Client: My target is an HNH endonuclease signature motif containing protein from Enterobacteriaceae, possibly just one domain of it.

Target sequence: MTKTQIELEEVRDRLTICSGYEWEIYPKNNRYIVSEYGEIYTTIGKGRILKPSVMKSGYIRYNLENGHEYIHRIVSFTFWGDQTEDGLEVDHIDRNKSNNHYTNLRWVTRKENCNNRGRRSKK

Starting antibody Fv: VH: EVQLVESGGGLVQPGGSLRLSCAASGFSFIDQIMSWVRQAPGKGLEWVSVIWADGSTDYADSVKGRFTISRHNSKNTLYLQMNSLRAEDTAVYYCARFIPRRTVWGQGTTVTVSS VL: DIVMTQSPSFLSASVGDRVTITCRASQGINKYLAWYQQKPGKAPKLLIYAASNLASGVPSRFSGSGSGTEFTLTISSLQPEDFATYYCQQLDPDSPPTFGQGTKLEIK

Structure prediction before any mutation:
């Protein structure tokens, strides 16, 4: 049973209040609510926080209703918008694959990591 | 509800100093990117300063060396220390959190630099 | 810093007109672009994020497009409440968030 938009927004707001940081409805599938740190709450059933998988590569992945998704892409899509057009990838600014806070993520071309465009972030 | 409230504006003579404050409610400043933006009377929006998630800072050339952005995470407050003020610093000063889908602006605080 | 250049700086139009405002970035910013509407005495209001996505509560007559260095805001049929100043802003997460100089849209 799909929850209404109002019900989803109420869950998002409760998560934000309880945690003290932002949660936002995942634009690709509104059954999921994503924190700024890369936690996922499923609204399916009674609702719960999902458990991630850590891949051999070090990337963190979730098994969602619509398939496997990497958290750095989910967070970037949710907080920075979808830039998968033209083959862009999501980069970890501090190069720590476990740091999936949205402020540590950017969309880049496969080759673009060497470009110095403005401020360089520190770990 | 997420809210930003600026304070500390006022009238000051050239060469003077002011400290602006921005109090946040409904979210924590920890790991946030926060900015000051100003708007002179009848003019456009001008970025002034940013404090990044890692605590590093950047400034517009027009204020570099005179203004200092800082934050106090436990007080959930952002600051802009403004020294050596000039007439061209006269503006409404906004604090802002720029998250693409959830950008939040304060209502602004007015700084007037005049003899 | 990334320089944002808006065109035109000033535009006069009538209710019902289609209006296009452009914004050019001095270097590629992918789709890290926002559009704002500002009325006198008010803080800016977010219209478009990530170049093409409508912010919550924004009427569908507003649309955005572009990627890289060239971006467009379109209002398909002007309404009386749309007369305002419009700003583009780049939001590249590794660069200071800079603004275009603004476009003032006035009633003809």
């Amino acid at each position: 049973m799909t929850k209404t938009q109002i019900e989803l927004e109420e869950v998002r707001d409760r998560l934000t209040i309880c945690s003290g940081y932002e949660w936002e409805i995942y634009p690709k599938n509104n059954r999921y609510i994503v924190s700024e740190y890369g936690e996922i709450y499923t609204t399916i059933g009674k609702g719960r926080i999902l458990k991630p998988s850590v891949m051999k590569s070090g990337y963190i992945r979730y098994n969602l209703e619509n398939g496997h998704e990497y958290i750095h892409r989910i967070v970037s899509f949710t907080f920075w918008g979808d830039q998968t057009e033209d083959g862009l990838e999501v980069d970890h600014i501090d190069r720590n694959k476990s740091n999936n806070h949205y402020t540590n993520l950017r969309w880049v071309t496969r080759k673009e990591n060497c470009n110095n465009r403005g401020r360089r972030s520190k770990k | 509800e997420v809210q930003l409230v600026e304070s500390g504006g006022g009238l000051v003579q050239p060469g003077g100093s002011l400290r602006l404050s921005c109090a946040a409610s409904g979210f924590s400043f920890i790991d946030q990117i926060m900015s000051w933006v100003r708007q002179a009377p009848g003019k456009g929006l001008e970025w002034v300063s940013v404090i990044w998630a890692d605590g590093s800072t950047d400034y517009a050339d027009s204020v570099k060396g005179r203004f200092t952005i800082s934050r106090h995470n436990s007080k959930n407050t952002l600051y802009l220390q403004m020294n050596s003020l000039r007439a061209e610093d006269t503006a409404v000063y906004y604090c802002a959190r720029f998250i693409p889908r959830r950008t939040v602006w304060g209502q602004g605080t007015t700084v007037t630099v005049s003899s | 810093d990334i320089v944002m250049t808006q065109s035109p700086s000033f535009l006069s139009a009538s209710v019902g007109d289609r209006v296009t405002i452009t914004c050019r970035a001095s270097q590629g910013i992918n789709k890290y672009l926002a559009w704002y509407q500002q009325k006198p005495g008010k803080a800016p209001k977010l219209l478009i994020y990530a170049a093409s996505n409508l912010a919550s509560g924004v009427p569908s007559r507003f649309s955005g497009s572009g990627s890289g260095t060239e971006f467009t805001l379109t209002i398909s049929s002007l309404q009386p409440e749309d007369f305002a100043t419009y700003y583009c802003q780049q939001l590249d997460p590794d660069s200071p968030p800079t603004f275009g100089q603004g476009t003032k849209l006035e009633i003809k």

What is the site like?

Consultant: It spans helices, strands and loops, mixing aromatic and charged side chains. All structures and binding effects here come from computation, not measurement. Numbering runs sequentially along each chain.

Client: The first step is VL p.Ser95Tyr, in CDR-L3, where serine has no steady target contact. Is it likely to harm binding?

Consultant: No, it is predicted to help, and it enters the parent sequence. Tyrosine makes no steady contact at this stage either, and VH Arg102 stops packing on target Glu24, so the contacts leave the gain unexplained.

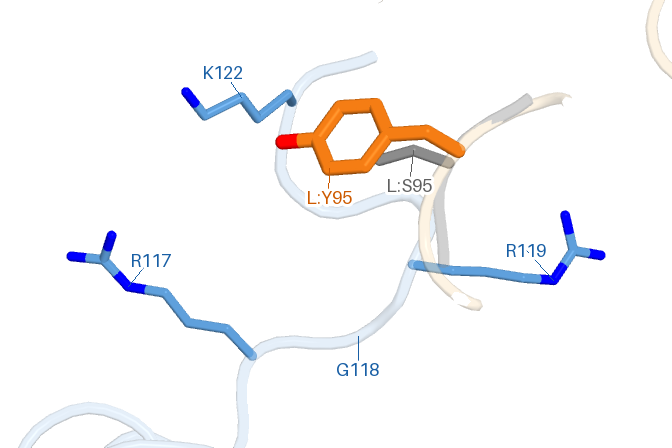
VL p.Ser95Tyr near target Arg117, Gly118 and Arg119, with the old side chain gray, the new one orange and target residues blue. Dashes in these pictures mark polar contacts in a single prediction; the discussion ignores those that don't recur across predictions.

Client: In CDR-H1, VH Gln32 hydrogen-bonds to target Glu36. Does p.Gln32Glu retain, exceed or fall short of the parent's binding?

Consultant: It is predicted to retain it. Glutamate hydrogen-bonds to target Tyr102 but puts like charge beside Glu36, and the effects may cancel. Glutamine stays.

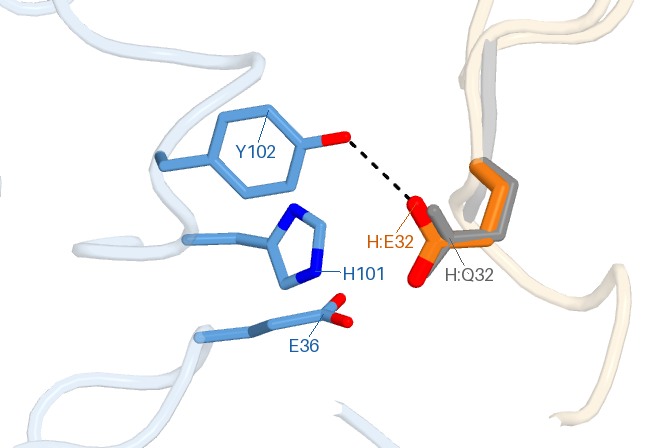
VH p.Gln32Glu with target Glu36, His101 and Tyr102.

Client: VL Tyr32, in CDR-L1, packs on target Trp80 and Trp107 and hydrogen-bonds to the Trp107 backbone. Does p.Tyr32Phe make the binder stickier?

Consultant: No, far less sticky in the prediction, so tyrosine stays. The complex cannot be placed with confidence. Phenylalanine lacks only the hydroxyl, which suggests that this group anchors the ring to the target's backbone.

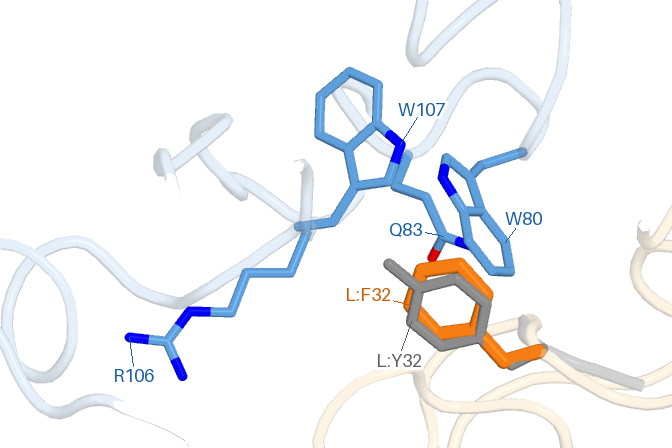
VL p.Tyr32Phe with target Trp80, Gln83, Arg106 and Trp107.

Client: Weaker or stronger with VL p.Tyr32Leu, replacing that same tyrosine against the tryptophans?

Consultant: Weaker, as modelled, and it is dropped. Leucine only grazes target Trp80 and Gln83, and VH Arg102 loses its salt bridge to target Asp13 and packing on Glu22. The missing hydroxyl probably matters again, though why phenylalanine fares worse is unclear.

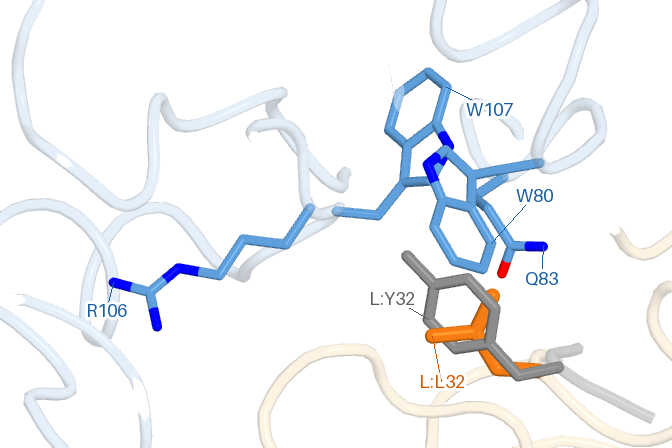
VL p.Tyr32Leu with target Trp80, Gln83, Arg106 and Trp107.

Client: I'm thinking about VH p.Ile99Pro in CDR-H3, where isoleucine packs on target Phe79 and Tyr102. Worth it?

Consultant: Probably not; binding is predicted to fall, so isoleucine remains. Proline just brushes Tyr102, and VH Arg102 stops packing on target Glu22. Proline likely reaches too short a distance and may constrain the loop.

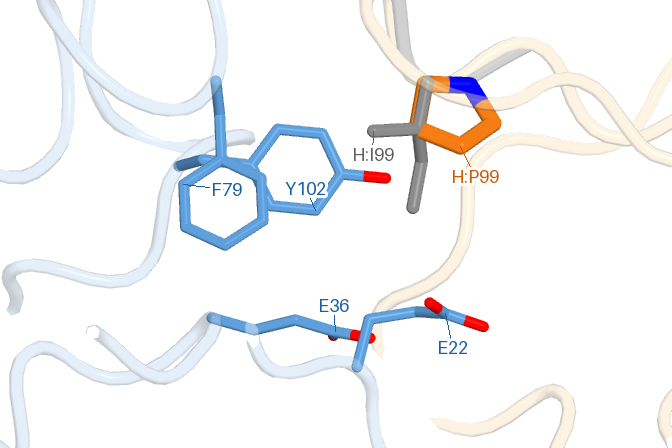
VH p.Ile99Pro with target Glu22, Glu36, Phe79 and Tyr102.

Client: VL Asn30, in CDR-L1, packs on target Leu88. Is p.Asn30His worth synthesizing for tighter binding?

Consultant: Yes, a gain is predicted, and it joins the parent sequence. Histidine keeps the Leu88 packing and hydrogen-bonds to target Glu112, although VH Arg102 loses its Asp13 salt bridge. The larger polar ring plausibly serves both a greasy neighbor and an acidic one.

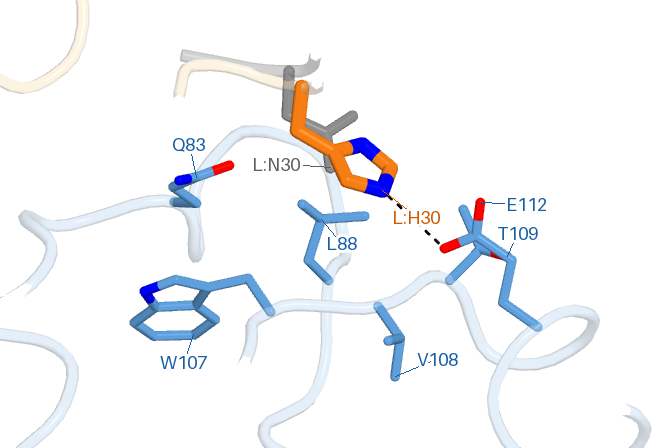
VL p.Asn30His with target Leu88, Trp107 and Glu112.

Client: VL Asp92, in CDR-L3, has no steady partner on the target. Is p.Asp92Ser likely to be harmful?

Consultant: No, the prediction is beneficial, and it is carried forward. Serine lightly touches target Trp80, while neighboring VL Pro93 gains packing on target Ile93. Removing an unpaired charge may let the loop settle against this hydrophobic surface.

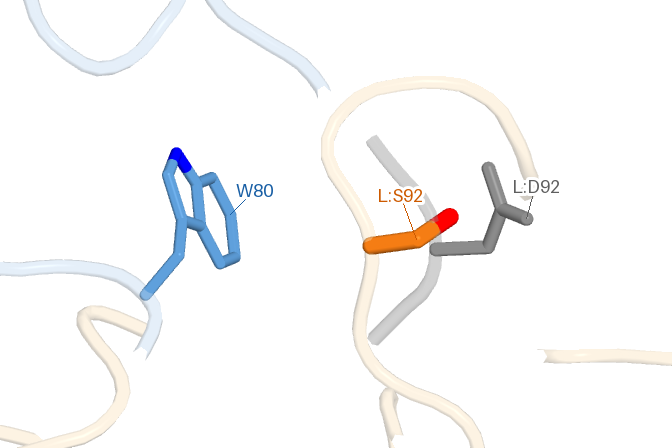
VL p.Asp92Ser with target Trp80.

Client: VH Ser28, in CDR-H1, makes a backbone-to-backbone hydrogen bond with target Gly20. Does p.Ser28Asn match, exceed or fall short of the parent?

Consultant: Its computed binding matches, and serine stays. The same bond persists, presumably because it needs neither side chain.

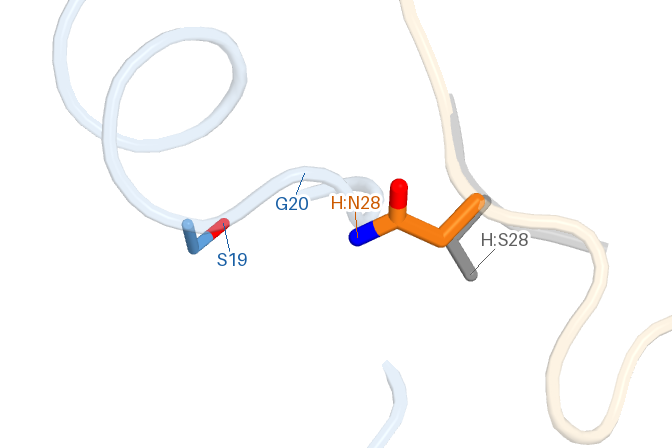
VH p.Ser28Asn with target Ser19 and Gly20.

Client: In the current parent, VH Ile99 packs on target Tyr102. Does p.Ile99His make the binder stickier?

Consultant: No, about equally sticky by prediction, so isoleucine is kept. Histidine packs on target Glu22, Phe79 and Tyr102, and its loop neighbors gain packing, but VH Arg101 loses its hydrogen bond to the target's Ile25 backbone. That may be an even trade.

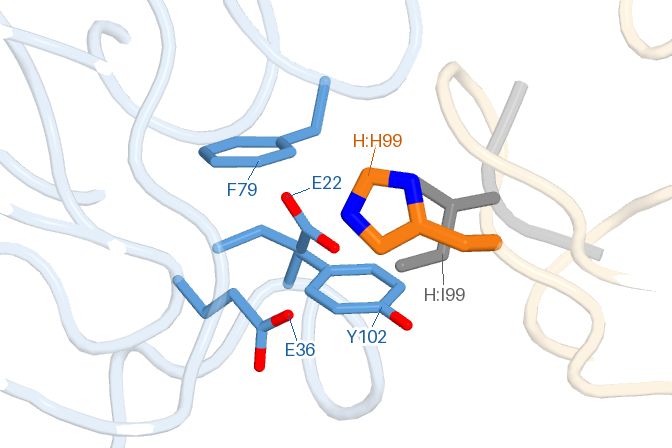
VH p.Ile99His with target Glu22, Phe79 and Tyr102.

Client: VL Ala50, in CDR-L2, skims target Trp80 and Gly81. Weaker or stronger with p.Ala50Ser?

Consultant: Neither, as computed, and alanine stays. Serine hydrogen-bonds to the Trp80 backbone, but the bond from VH Arg101 to target Ile25 disappears, perhaps offsetting it.

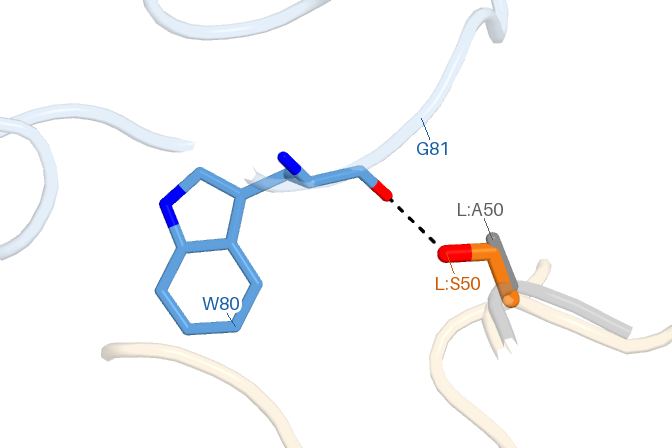
VL p.Ala50Ser with target Trp80 and Gly81.

Client: What about VL p.His30Tyr, where histidine packs on target Leu88 and hydrogen-bonds to Glu112? Worth it?

Consultant: Not for binding; no change is expected, so histidine remains. Tyrosine keeps both interactions and adds packing on target Thr109. Either polar ring seems able to do the job.

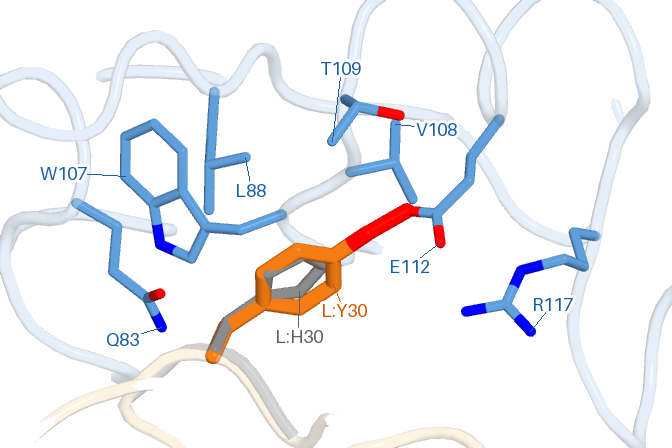
VL p.His30Tyr with target Leu88, Thr109 and Glu112.

Client: VH Asp54, in CDR-H2, has no lasting target contact. Is p.Asp54Glu worth synthesizing for tighter binding?

Consultant: Probably not; predicted binding looks unchanged, and aspartate stays. The longer acid finds no steady partner either.

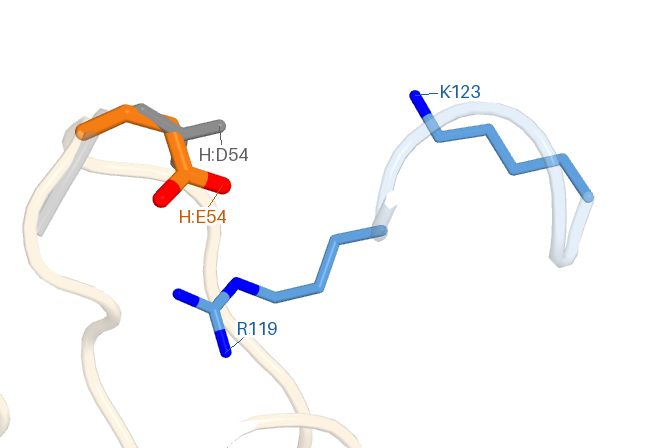
VH p.Asp54Glu near target Arg119 and Lys123.

Client: Next door, VH Ala53 packs on target Thr103. Is p.Ala53Asn likely to do harm?

Consultant: No, it is predicted to be neutral, and is not adopted. Asparagine keeps the packing and hydrogen-bonds to target Thr103 and Arg120. Those bonds may merely replace bonds to water.

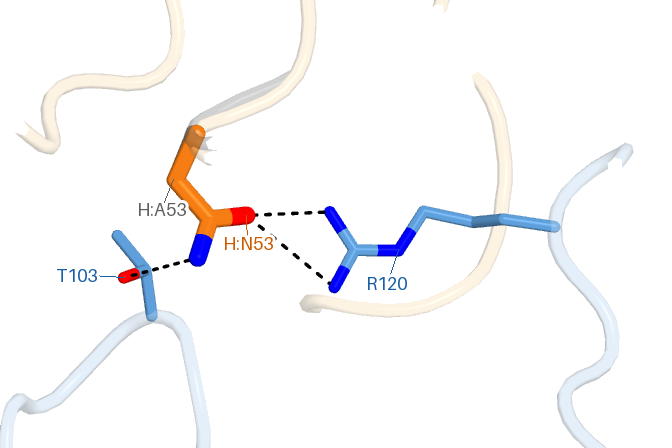
VH p.Ala53Asn with target Thr103 and Arg120.

Client: VL Asp94, in CDR-L3, forms a salt bridge with target Arg106. Does p.Asp94Ser retain, exceed or fall short of the parent's binding?

Consultant: It retains it in the model, and the parent is unchanged. Serine only brushes target Ile93, Arg106 and Gly118 through Arg120. The bridge apparently contributes little overall.

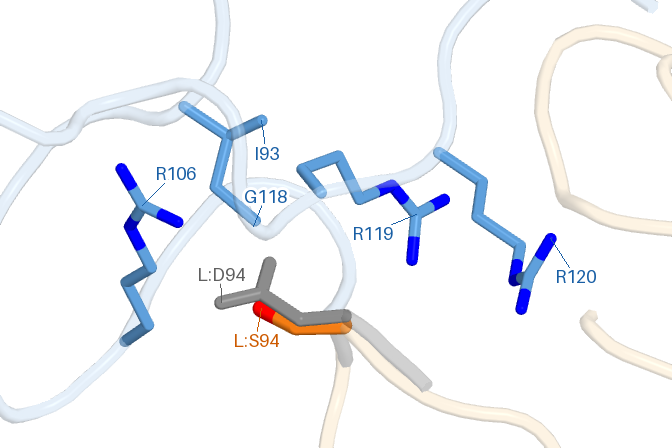
VL p.Asp94Ser with target Ile93, Arg106 and Arg119.

Client: Back to VL Ala50, lightly touching target Trp80 and Gly81. Does p.Ala50Ile make the binder stickier?

Consultant: No, it is expected to be about as sticky, so alanine remains. Isoleucine packs on Trp80, and VL Asp94 gains packing on target Gly118. However, hydrogen bonds vanish from VH Gln32 to target Tyr102, VH Arg101 to Ile25, and VL Lys31 to Gln83. The bulk may shift the fit without improving it.

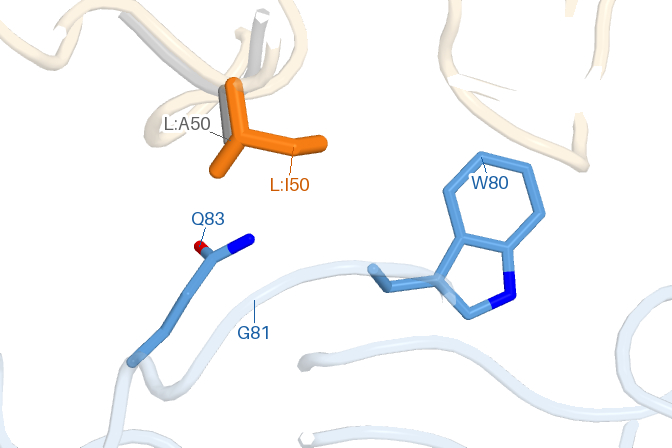
VL p.Ala50Ile with target Trp80, Gly81 and Gln83.

Client: Which design is best overall?

Consultant: The one carrying VL p.Asn30His, p.Asp92Ser and p.Ser95Tyr. Its predicted binding is far better than the start's, with moderate confidence in the interface. Here VL Tyr95 does pack on target Arg119.

Final sequence: VH: EVQLVESGGGLVQPGGSLRLSCAASGFSFIDQIMSWVRQAPGKGLEWVSVIWADGSTDYADSVKGRFTISRHNSKNTLYLQMNSLRAEDTAVYYCARFIPRRTVWGQGTTVTVSS VL: DIVMTQSPSFLSASVGDRVTITCRASQGIHKYLAWYQQKPGKAPKLLIYAASNLASGVPSRFSGSGSGTEFTLTISSLQPEDFATYYCQQLSPDYPPTFGQGTKLEIK

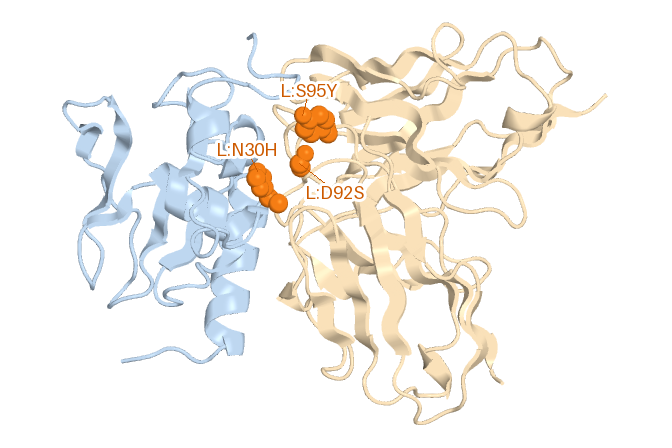
The whole final complex, target pale blue and binder pale orange, with side chains that differ from the start as orange spheres.

Client: So what does this target want from a binder?

Consultant: Above all, the predictions favor tyrosine at VL 32, packing on target Trp80 and Trp107 and bonding to the backbone. They favor a hydrogen-bonding ring, histidine or tyrosine, at VL 30 for target Leu88 and Glu112, plus small, neutral serine at VL 92 and tyrosine at VL 95.

VH 99 suits isoleucine or histidine against target Tyr102. VH Pro100 rests on target Phe79 and Trp80, while VH Arg97, Arg101 and Arg102 pair with the acidic patch of target Glu22 and Glu24, though no substitution tests these positions.

The predictions argue against losing the VL Tyr32 hydroxyl or placing proline at VH 99. Extra contacts at VL 50 or VH 53 bring no predicted gain, so judge each new contact alongside what the rest of the interface gives up.